The target is an ABM domain-containing protein from Actinomycetota, and the sequence used here may be just one domain of it. Its site is a helical surface where nonpolar side chains lie among polar and charged ones. The binder is a nanobody of 114 residues, numbered sequentially along the chain rather than by an antibody scheme.

Target sequence: MFCVISQWTATEDLSDELEATVQNAFVPGIMALGAVSVHFVETDERSMQVVTVYPDEETANVAREKQEAIRAQAVDQMPVQYVGEVRGRVFANG

Starting nanobody: QVQLVESGGGLVQAEGSLRLSCLVSGDISDIFWMGWYRQAPGKQREFVARIYSNDYIQYADSVRGRFTISKDNSKKTLYLQMGSLQPEDTAVYYCRLWADGDYWGQGTQVTVSS

The predicted pose of the binder on its target:
């Protein structure tokens, strides 16, 4: 398994409507790229991480361009800013 | 090389209906969502409706219940069925597509007379 973790900040509090958009549109969009799971995690006030788990590094690499396009449109629709990402092999999991 | 061509705009009387079409040329398989925006004279461009690749749909409150967005993937076409039209719906309507980038059509004029 291979993981992509992106860091985000929000310039405003996210509304219930925006959270519903994430759940109903963005989650399925990322899962369609071949992810095993994706989690949108509030790590602090107006700070978030998106944890995307792929079955292997090849799937994550193939998905990279499309995942970046989905991120760009999140910036267009929502009061959020992309900070960066880290990528790595999942060496232990439950 | 993705291009969006709107059609179906025109002049219609209040309470009338129009169907807008947006033909997409290029590879449609990368589309995350397609949608409609509009710009009335002297106003900012505003969201009207959006349909995601998984068929999740969103409407602006001002059009909910009167407009219906749909797509036909085999024809690479996005539709907006506009019903119960009012003079305040007068605007240039733009097709928008988000995929590997952000794409806009040139717009089609809709004019609703009283």
């Amino acid at each position: 398994m291979f993981c992509v973790i992106s860091q985000w900040t929000a310039t405003e509090d996210l509304s219930d409507e925006l959270e519903a958009t994430v759940q109903n549109a963005f989650v399925p969009g990322i899962m369609a790229l071949g992810a095993v799971s994706v989690h949108f995690v509030e790590t602090d006030e107006r700070s978030m991480q998106v944890v995307t788990v792929y079955p292997d590094e090849e799937t994550a690499n193939v998905a990279r361009e499309k995942q970046e396009a989905i991120r760009a449109q999140a910036v267009d629709q929502m009061p959020v800013q992309y900070v960066g990402e880290v990528r790595g092999r999942v060496f232990a999991n439950g | 090389q993705v291009q969006l061509v709107e059609s179906g705009g025109g002049l219609v009387q209040a309470e009338g209906s129009l169907r807008l079409s947006c033909l997409v040329s290029g590879d449609i398989s990368d589309i995350f969502w397609m949608g409609w925006y509009r710009q009335a004279p002297g106003k900012q461009r505003e969201f009207v409706a959006r349909i995601y690749s998984n068929d999740y749909i969103q409407y602006a409150d001002s059009v909910r219940g009167r407009f219906t967005i749909s797509k036909d993937n085999s024809k690479k076409t996005l539709y907006l069925q506009m019903g119960s039209l009012q003079p305040e719906d007068t605007a240039v309507y733009y097709c928008r597509l988000w995929a590997d980038g952000d794409y806009w059509g040139q717009g089609t004029q809709v004019t609703v007379s009283s």

The site spans the target's Glu17 to Gly29 and Lys66 to Gln77. All structures were modelled, and every verdict on binding is a prediction drawn from those models, not a measurement. Each variant was made from the running best, initially the starting nanobody. Changes are always to the binder.

The variant with Tyr52 to Trp and Gln58 to Phe looked like a far worse binder in the model. In CDR2, Tyr52 had rested on the target's Ala25 and hydrogen-bonded to Gln77, while Gln58 hydrogen-bonded to Thr21. The variant found no reliable placement. Added bulk or lost hydrogen bonds could be responsible, and neither change can be blamed alone.

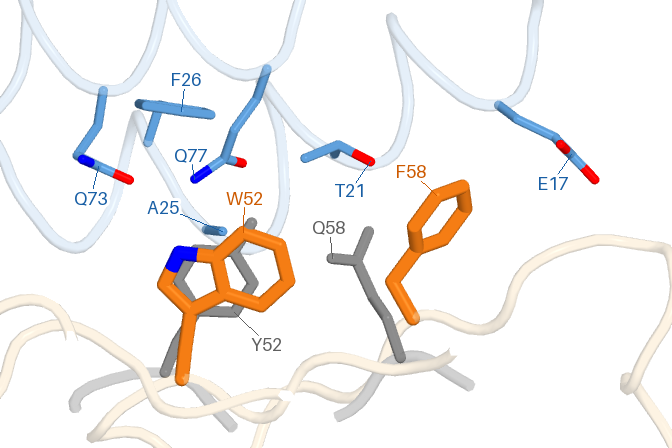
Tyr52 to Trp and Gln58 to Phe near the target's Thr21, Ala25 and Gln77, with old side chains gray, new ones orange and target residues blue. In every panel, a dashed line is a polar contact in that particular model; some don't hold up in repeat predictions, and the text doesn't count them.

With Asp30 to Gly in CDR1, predicted engagement stayed about steady. Aspartate had formed a salt bridge with the target's Lys66, which glycine only grazed. That charge pair apparently contributed little, and the starting design remained the running best.

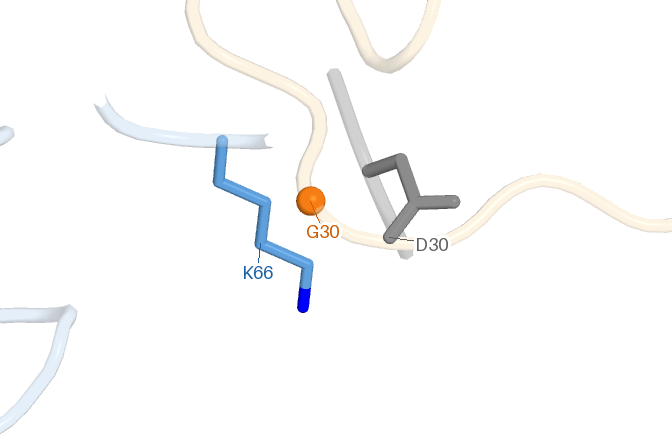
Asp30 to Gly beside the target's Lys66.

Trp33 to Phe, also in CDR1, produced tighter predicted binding and became the running best. Phenylalanine still lay against the target's Gln73 but lacked tryptophan's hydrogen bond to it. Elsewhere, the binder's Arg64 gained a salt bridge with Glu17, and its Trp98 traded a hydrogen bond to the Ala69 backbone and contact with Ala72 for packing against Ala69 and Ile70. The smaller ring may have let the binder settle more snugly.

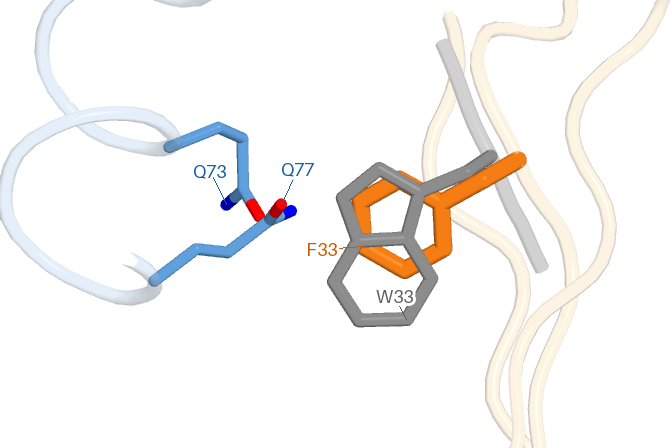
Trp33 to Phe near the target's Gln73 and Gln77.

Introducing Gln58 to Asn and Arg96 to Lys increased predicted affinity, and both were carried forward. The shorter Asn58 kept the hydrogen bond to the target's Thr21, which the binder's Tyr52 now also touched. In CDR3, Arg96 had originally paired with the target's Asp76, whereas lysine merely brushed Gln73. A closer CDR2 fit may explain the gain, though neither change was tested alone.

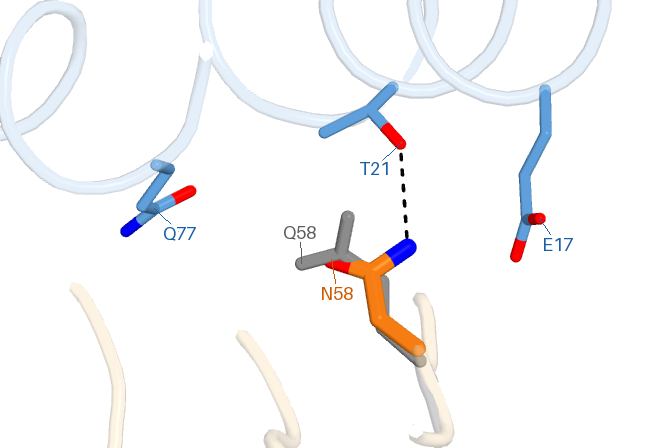
Gln58 to Asn near the target's Glu17, Thr21 and Gln77.

The Phe32 to Val variant was predicted to associate far less readily than the running best. This CDR1 ring had nestled among the target's Ala25, Phe26, Gly29 and Ile70, bridging both stretches of the site. With valine, no dependable pose emerged. It is greasy but probably too short to fill that space.

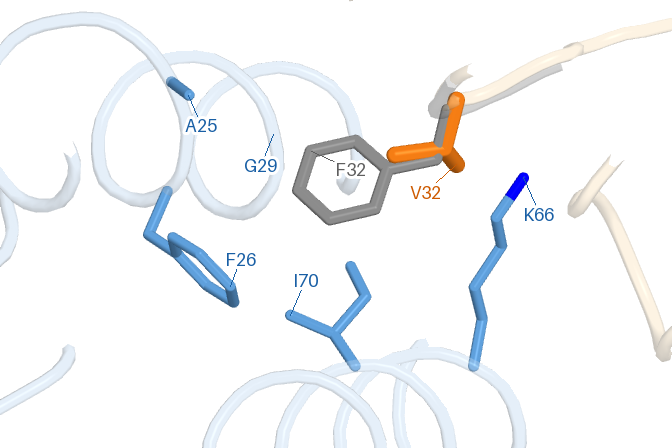
Phe32 to Val, laid onto the earlier design's pose, with the target's Ala25, Phe26, Gly29 and Ile70.

Given Asp30 to Trp and Ala99 to Gln, predicted binding stayed about level. Asp30 had been hydrogen-bonding to the target's Lys66 through its backbone, while tryptophan spread over Lys66, Ala69 and Ile70. Position 99 in CDR3 went from skimming Lys66 to skimming Ala69. Losses elsewhere, including the hydrogen bond from the binder's Arg50 to Gln77, may have offset the new packing. Neither change was kept.

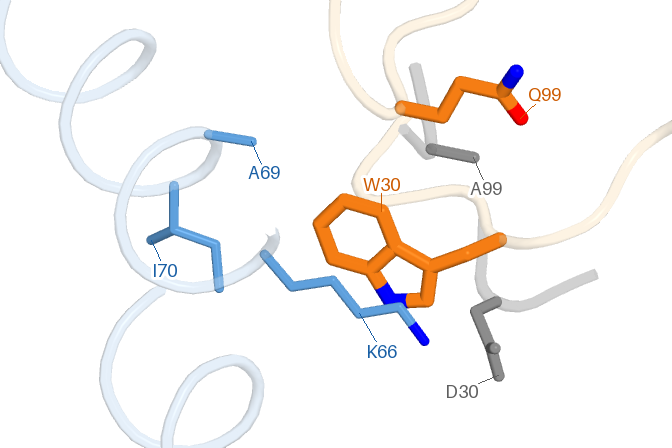
Asp30 to Trp and Ala99 to Gln near the target's Lys66, Ala69 and Ile70.

The variant with Tyr56 to Trp and Ala99 to Pro looked like a worse binder in the model. In CDR2, tryptophan kept tyrosine's contacts with the target's Ala20, Thr21 and Asn24, reached Ala25 and hydrogen-bonded to Thr21. Proline made no lasting contact, and the binder's Asp30 swapped its backbone bond to Lys66 for a salt bridge. The contacts do not readily explain the decline, although proline may have strained CDR3.

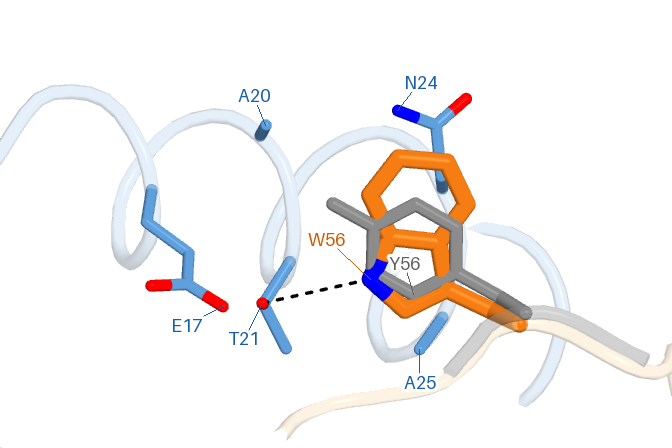
Tyr56 to Trp near the target's Ala20, Thr21, Asn24 and Ala25.

With Tyr52 to Ile, predicted engagement faded sharply. Tyrosine had covered the target's Thr21 and Ala25 and bonded to Gln77, but the isoleucine variant could not be placed with confidence. A branched side chain probably could not replace the flat ring.

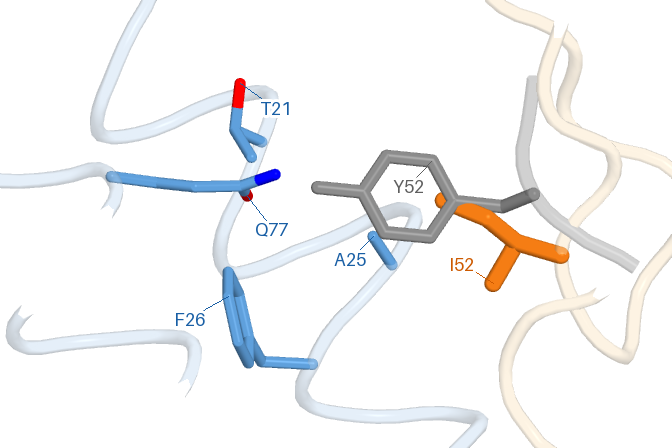
Tyr52 to Ile near the target's Thr21, Ala25, Phe26 and Gln77.

Phe32 to Tyr with Ala99 to Tyr produced far weaker predicted binding. No trustworthy pose remained. A hydroxyl may be unwelcome in the nonpolar hollow around the target's Phe26 and Ile70, but the large ring replacing Ala99, near Lys66, could also have interfered.

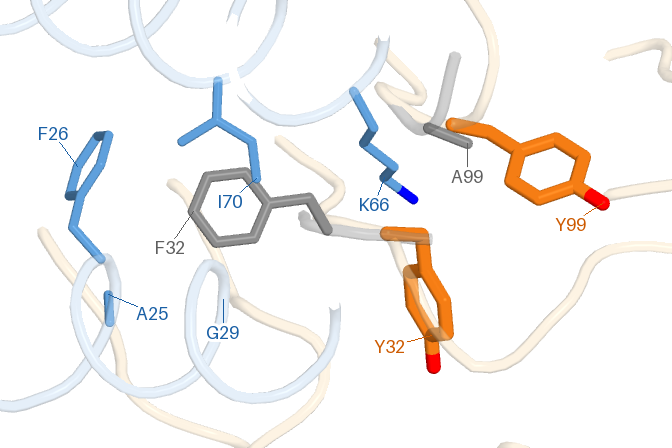
Phe32 to Tyr and Ala99 to Tyr, laid onto the earlier design's pose, near the target's Phe26, Lys66 and Ile70.

Introducing Phe32 to Leu and Tyr52 to Pro greatly decreased predicted affinity. Both rings flanking the target's Ala25 were gone, and the model settled on no convincing complex. Lost packing is a plausible cause, and proline may also have distorted CDR2.

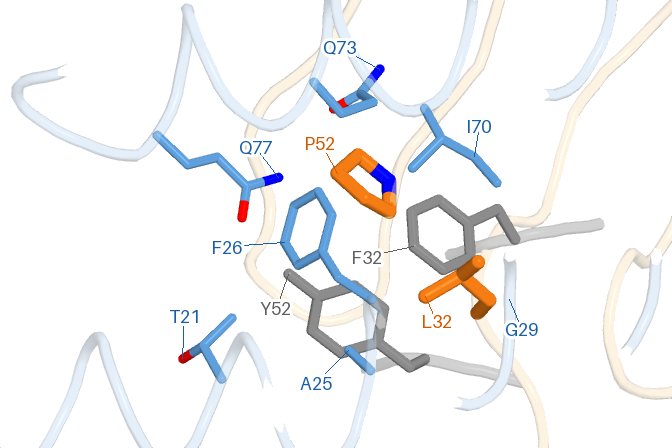
Phe32 to Leu and Tyr52 to Pro near the target's Thr21, Ala25, Phe26 and Ile70.

The Phe33 to Trp variant was predicted to associate less readily than the running best. This reversal restored the hydrogen bond to the target's Gln73, but the binder's Asp30 lost its backbone bond to Lys66 and its Trp98 lost contact with Ile70. Again, the larger ring seemed to cost more in fit than its hydrogen bond repaid.

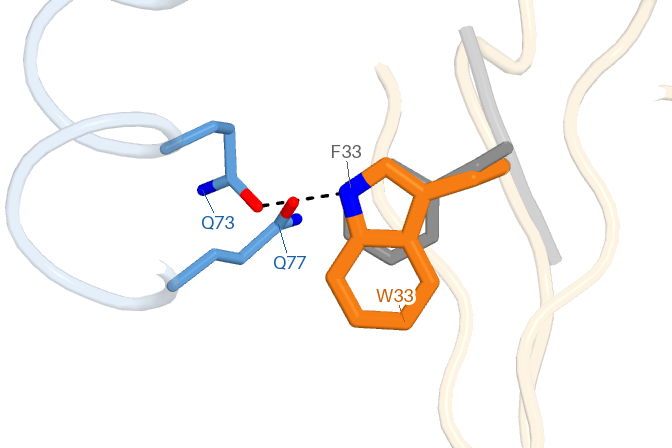
Phe33 to Trp near the target's Gln73 and Gln77.

Given Phe32 to Tyr and Trp98 to Phe, predicted binding dropped steeply. Trp98 in CDR3 had lain against the target's Ala69, Ile70 and Gln73, but the variant had no credible pose. Tyr32 had now appeared in two such variants, making its hydroxyl a suspect without isolating it.

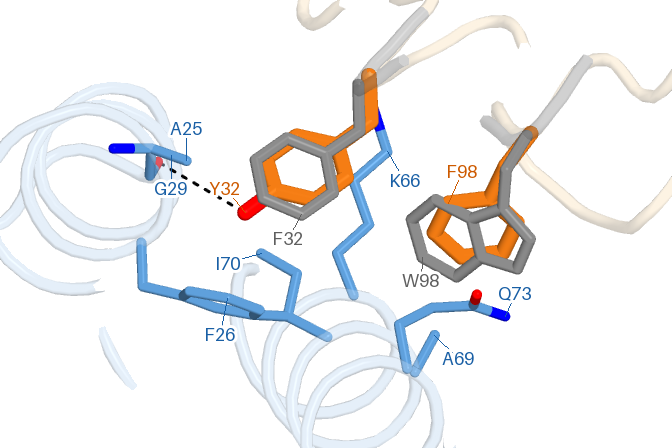
Phe32 to Tyr and Trp98 to Phe near the target's Phe26, Ala69, Ile70 and Gln73.

The Tyr56 to Leu variant looked like a far worse binder in the model. Leucine held on to the target's Thr21 but lost Ala20 and Asn24. The binder's Phe32 also slipped off Ile70, and hydrogen bonds to Lys66 and Gln77 disappeared, despite a new salt bridge from its Asp100 to Lys66. The broad ring apparently helped seat the whole interface.

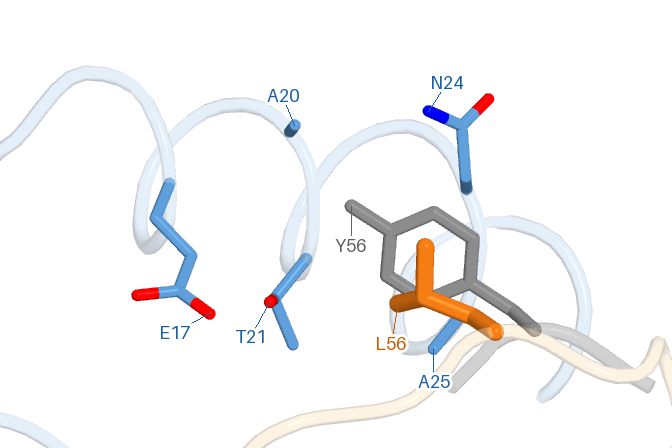
Tyr56 to Leu near the target's Ala20, Thr21 and Asn24.

With Trp98 to Phe alone, predicted engagement intensified, giving a new running best. Phenylalanine preserved the packing against the target's Ala69, Ile70 and Gln73, while the binder's Lys96 and Asp102 gained hydrogen bonds to Gln73. The smaller ring perhaps let them approach. This result also pointed to Tyr32 as the problem in the earlier pairing.

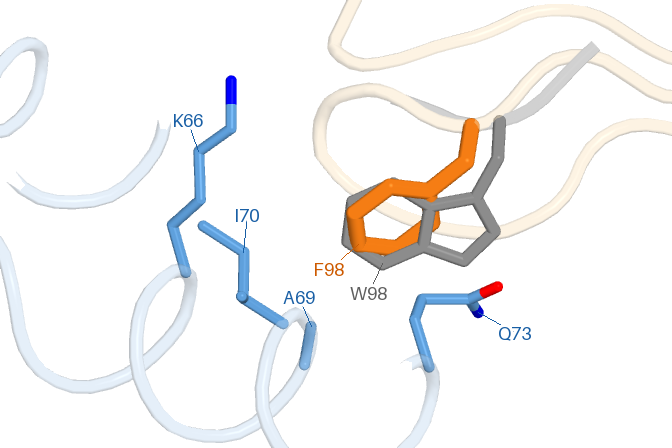
Trp98 to Phe near the target's Ala69, Ile70 and Gln73.

Tyr52 to Phe with Asp102 to Tyr produced far weaker predicted binding. Phe52 stayed against the target's Thr21 and Ala25 but could not bond to Gln77. Tyr102 in CDR3 kept a hydrogen bond to Gln73 and also leaned on it. Meanwhile, the binder's Asp30, Arg50 and Lys96 lost their hydrogen bonds to the target, suggesting a wider disturbance that could have come from either change.

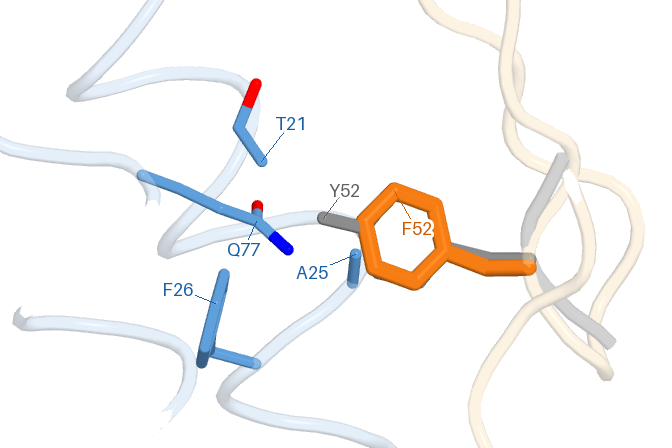
Tyr52 to Phe near the target's Thr21, Ala25, Phe26 and Gln77.

Introducing Phe32 to Asn greatly decreased predicted affinity. The model could no longer position the binder reliably. A small polar amide was presumably a poor match for the greasy surface of the target's Phe26 and Ile70.

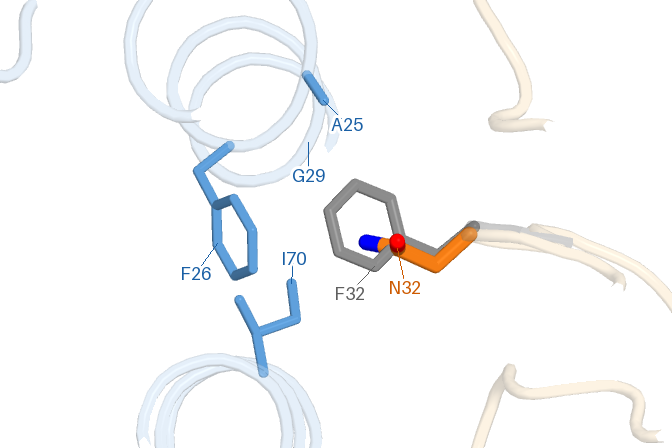
Phe32 to Asn, laid onto the earlier design's pose, with the target's Ala25, Phe26, Gly29 and Ile70.

The variant with Tyr52 to Phe and Asn54 to Ser was predicted to associate more readily than the running best, and both changes were kept. Phe52 gave up the bond to the target's Gln77 but added Phe26 to its contacts with Thr21 and Ala25. Ser54 in CDR2 retained asparagine's hydrogen bond to the Asn24 backbone and also met Pro28, while the binder's Tyr56 reached Ala25. Closer packing seemingly outweighed lost hydrogen bonds, including those of the binder's Arg50 and Lys96. Phe52 could therefore be accommodated, which cast suspicion on Tyr102 earlier, though neither change here earned the credit alone.

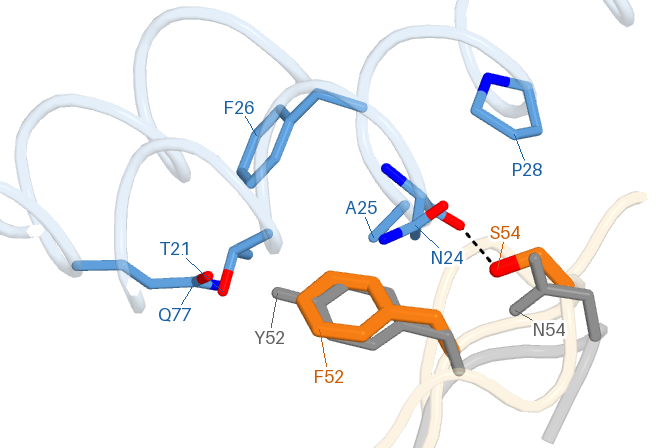
Tyr52 to Phe and Asn54 to Ser near the target's Asn24, Ala25, Phe26 and Pro28.

This variant was the best overall, with a confidently modelled interface and far stronger predicted binding than the start. It carried Phe33, Phe52, Ser54, Asn58, Lys96 and Phe98.

Final nanobody: QVQLVESGGGLVQAEGSLRLSCLVSGDISDIFFMGWYRQAPGKQREFVARIFSSDYINYADSVRGRFTISKDNSKKTLYLQMGSLQPEDTAVYYCKLFADGDYWGQGTQVTVSS

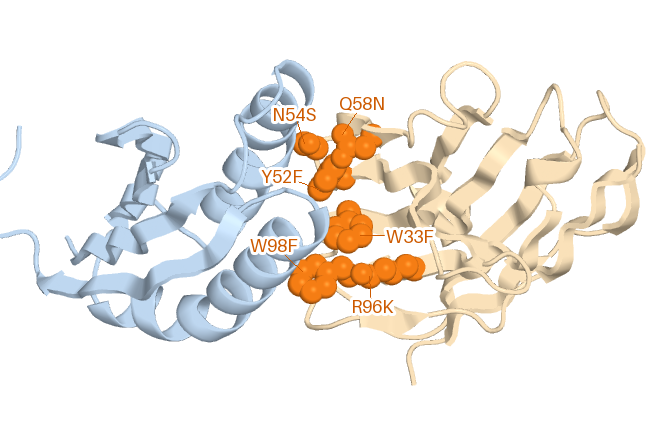
The final complex, with the target pale blue, the binder pale orange and side chains that differ from the start as orange spheres.

For this target, the predictions favor an aromatic core on the binder: Phe32 against the target's Ala25, Phe26, Gly29 and Ile70, a ring at 52 over Thr21 and Ala25, and Tyr56 along Ala20 to Ala25. Near Gln73, they prefer phenylalanine to tryptophan at binder positions 33 and 98. Small polar side chains at 54 and 58 suit the target's Asn24 backbone and Thr21, although their benefit appeared only in paired changes. At the edges, the binder's Arg64 pairs with Glu17 and its Asp102 bonds to Gln73, while position 30 tolerates very different residues. The predictions argue against replacing Phe32, putting aliphatic side chains at 52 or 56 and, less certainly, adding bulk at 102. An extra hydrogen bond or salt bridge is not worth pursuing if it unsettles the rings.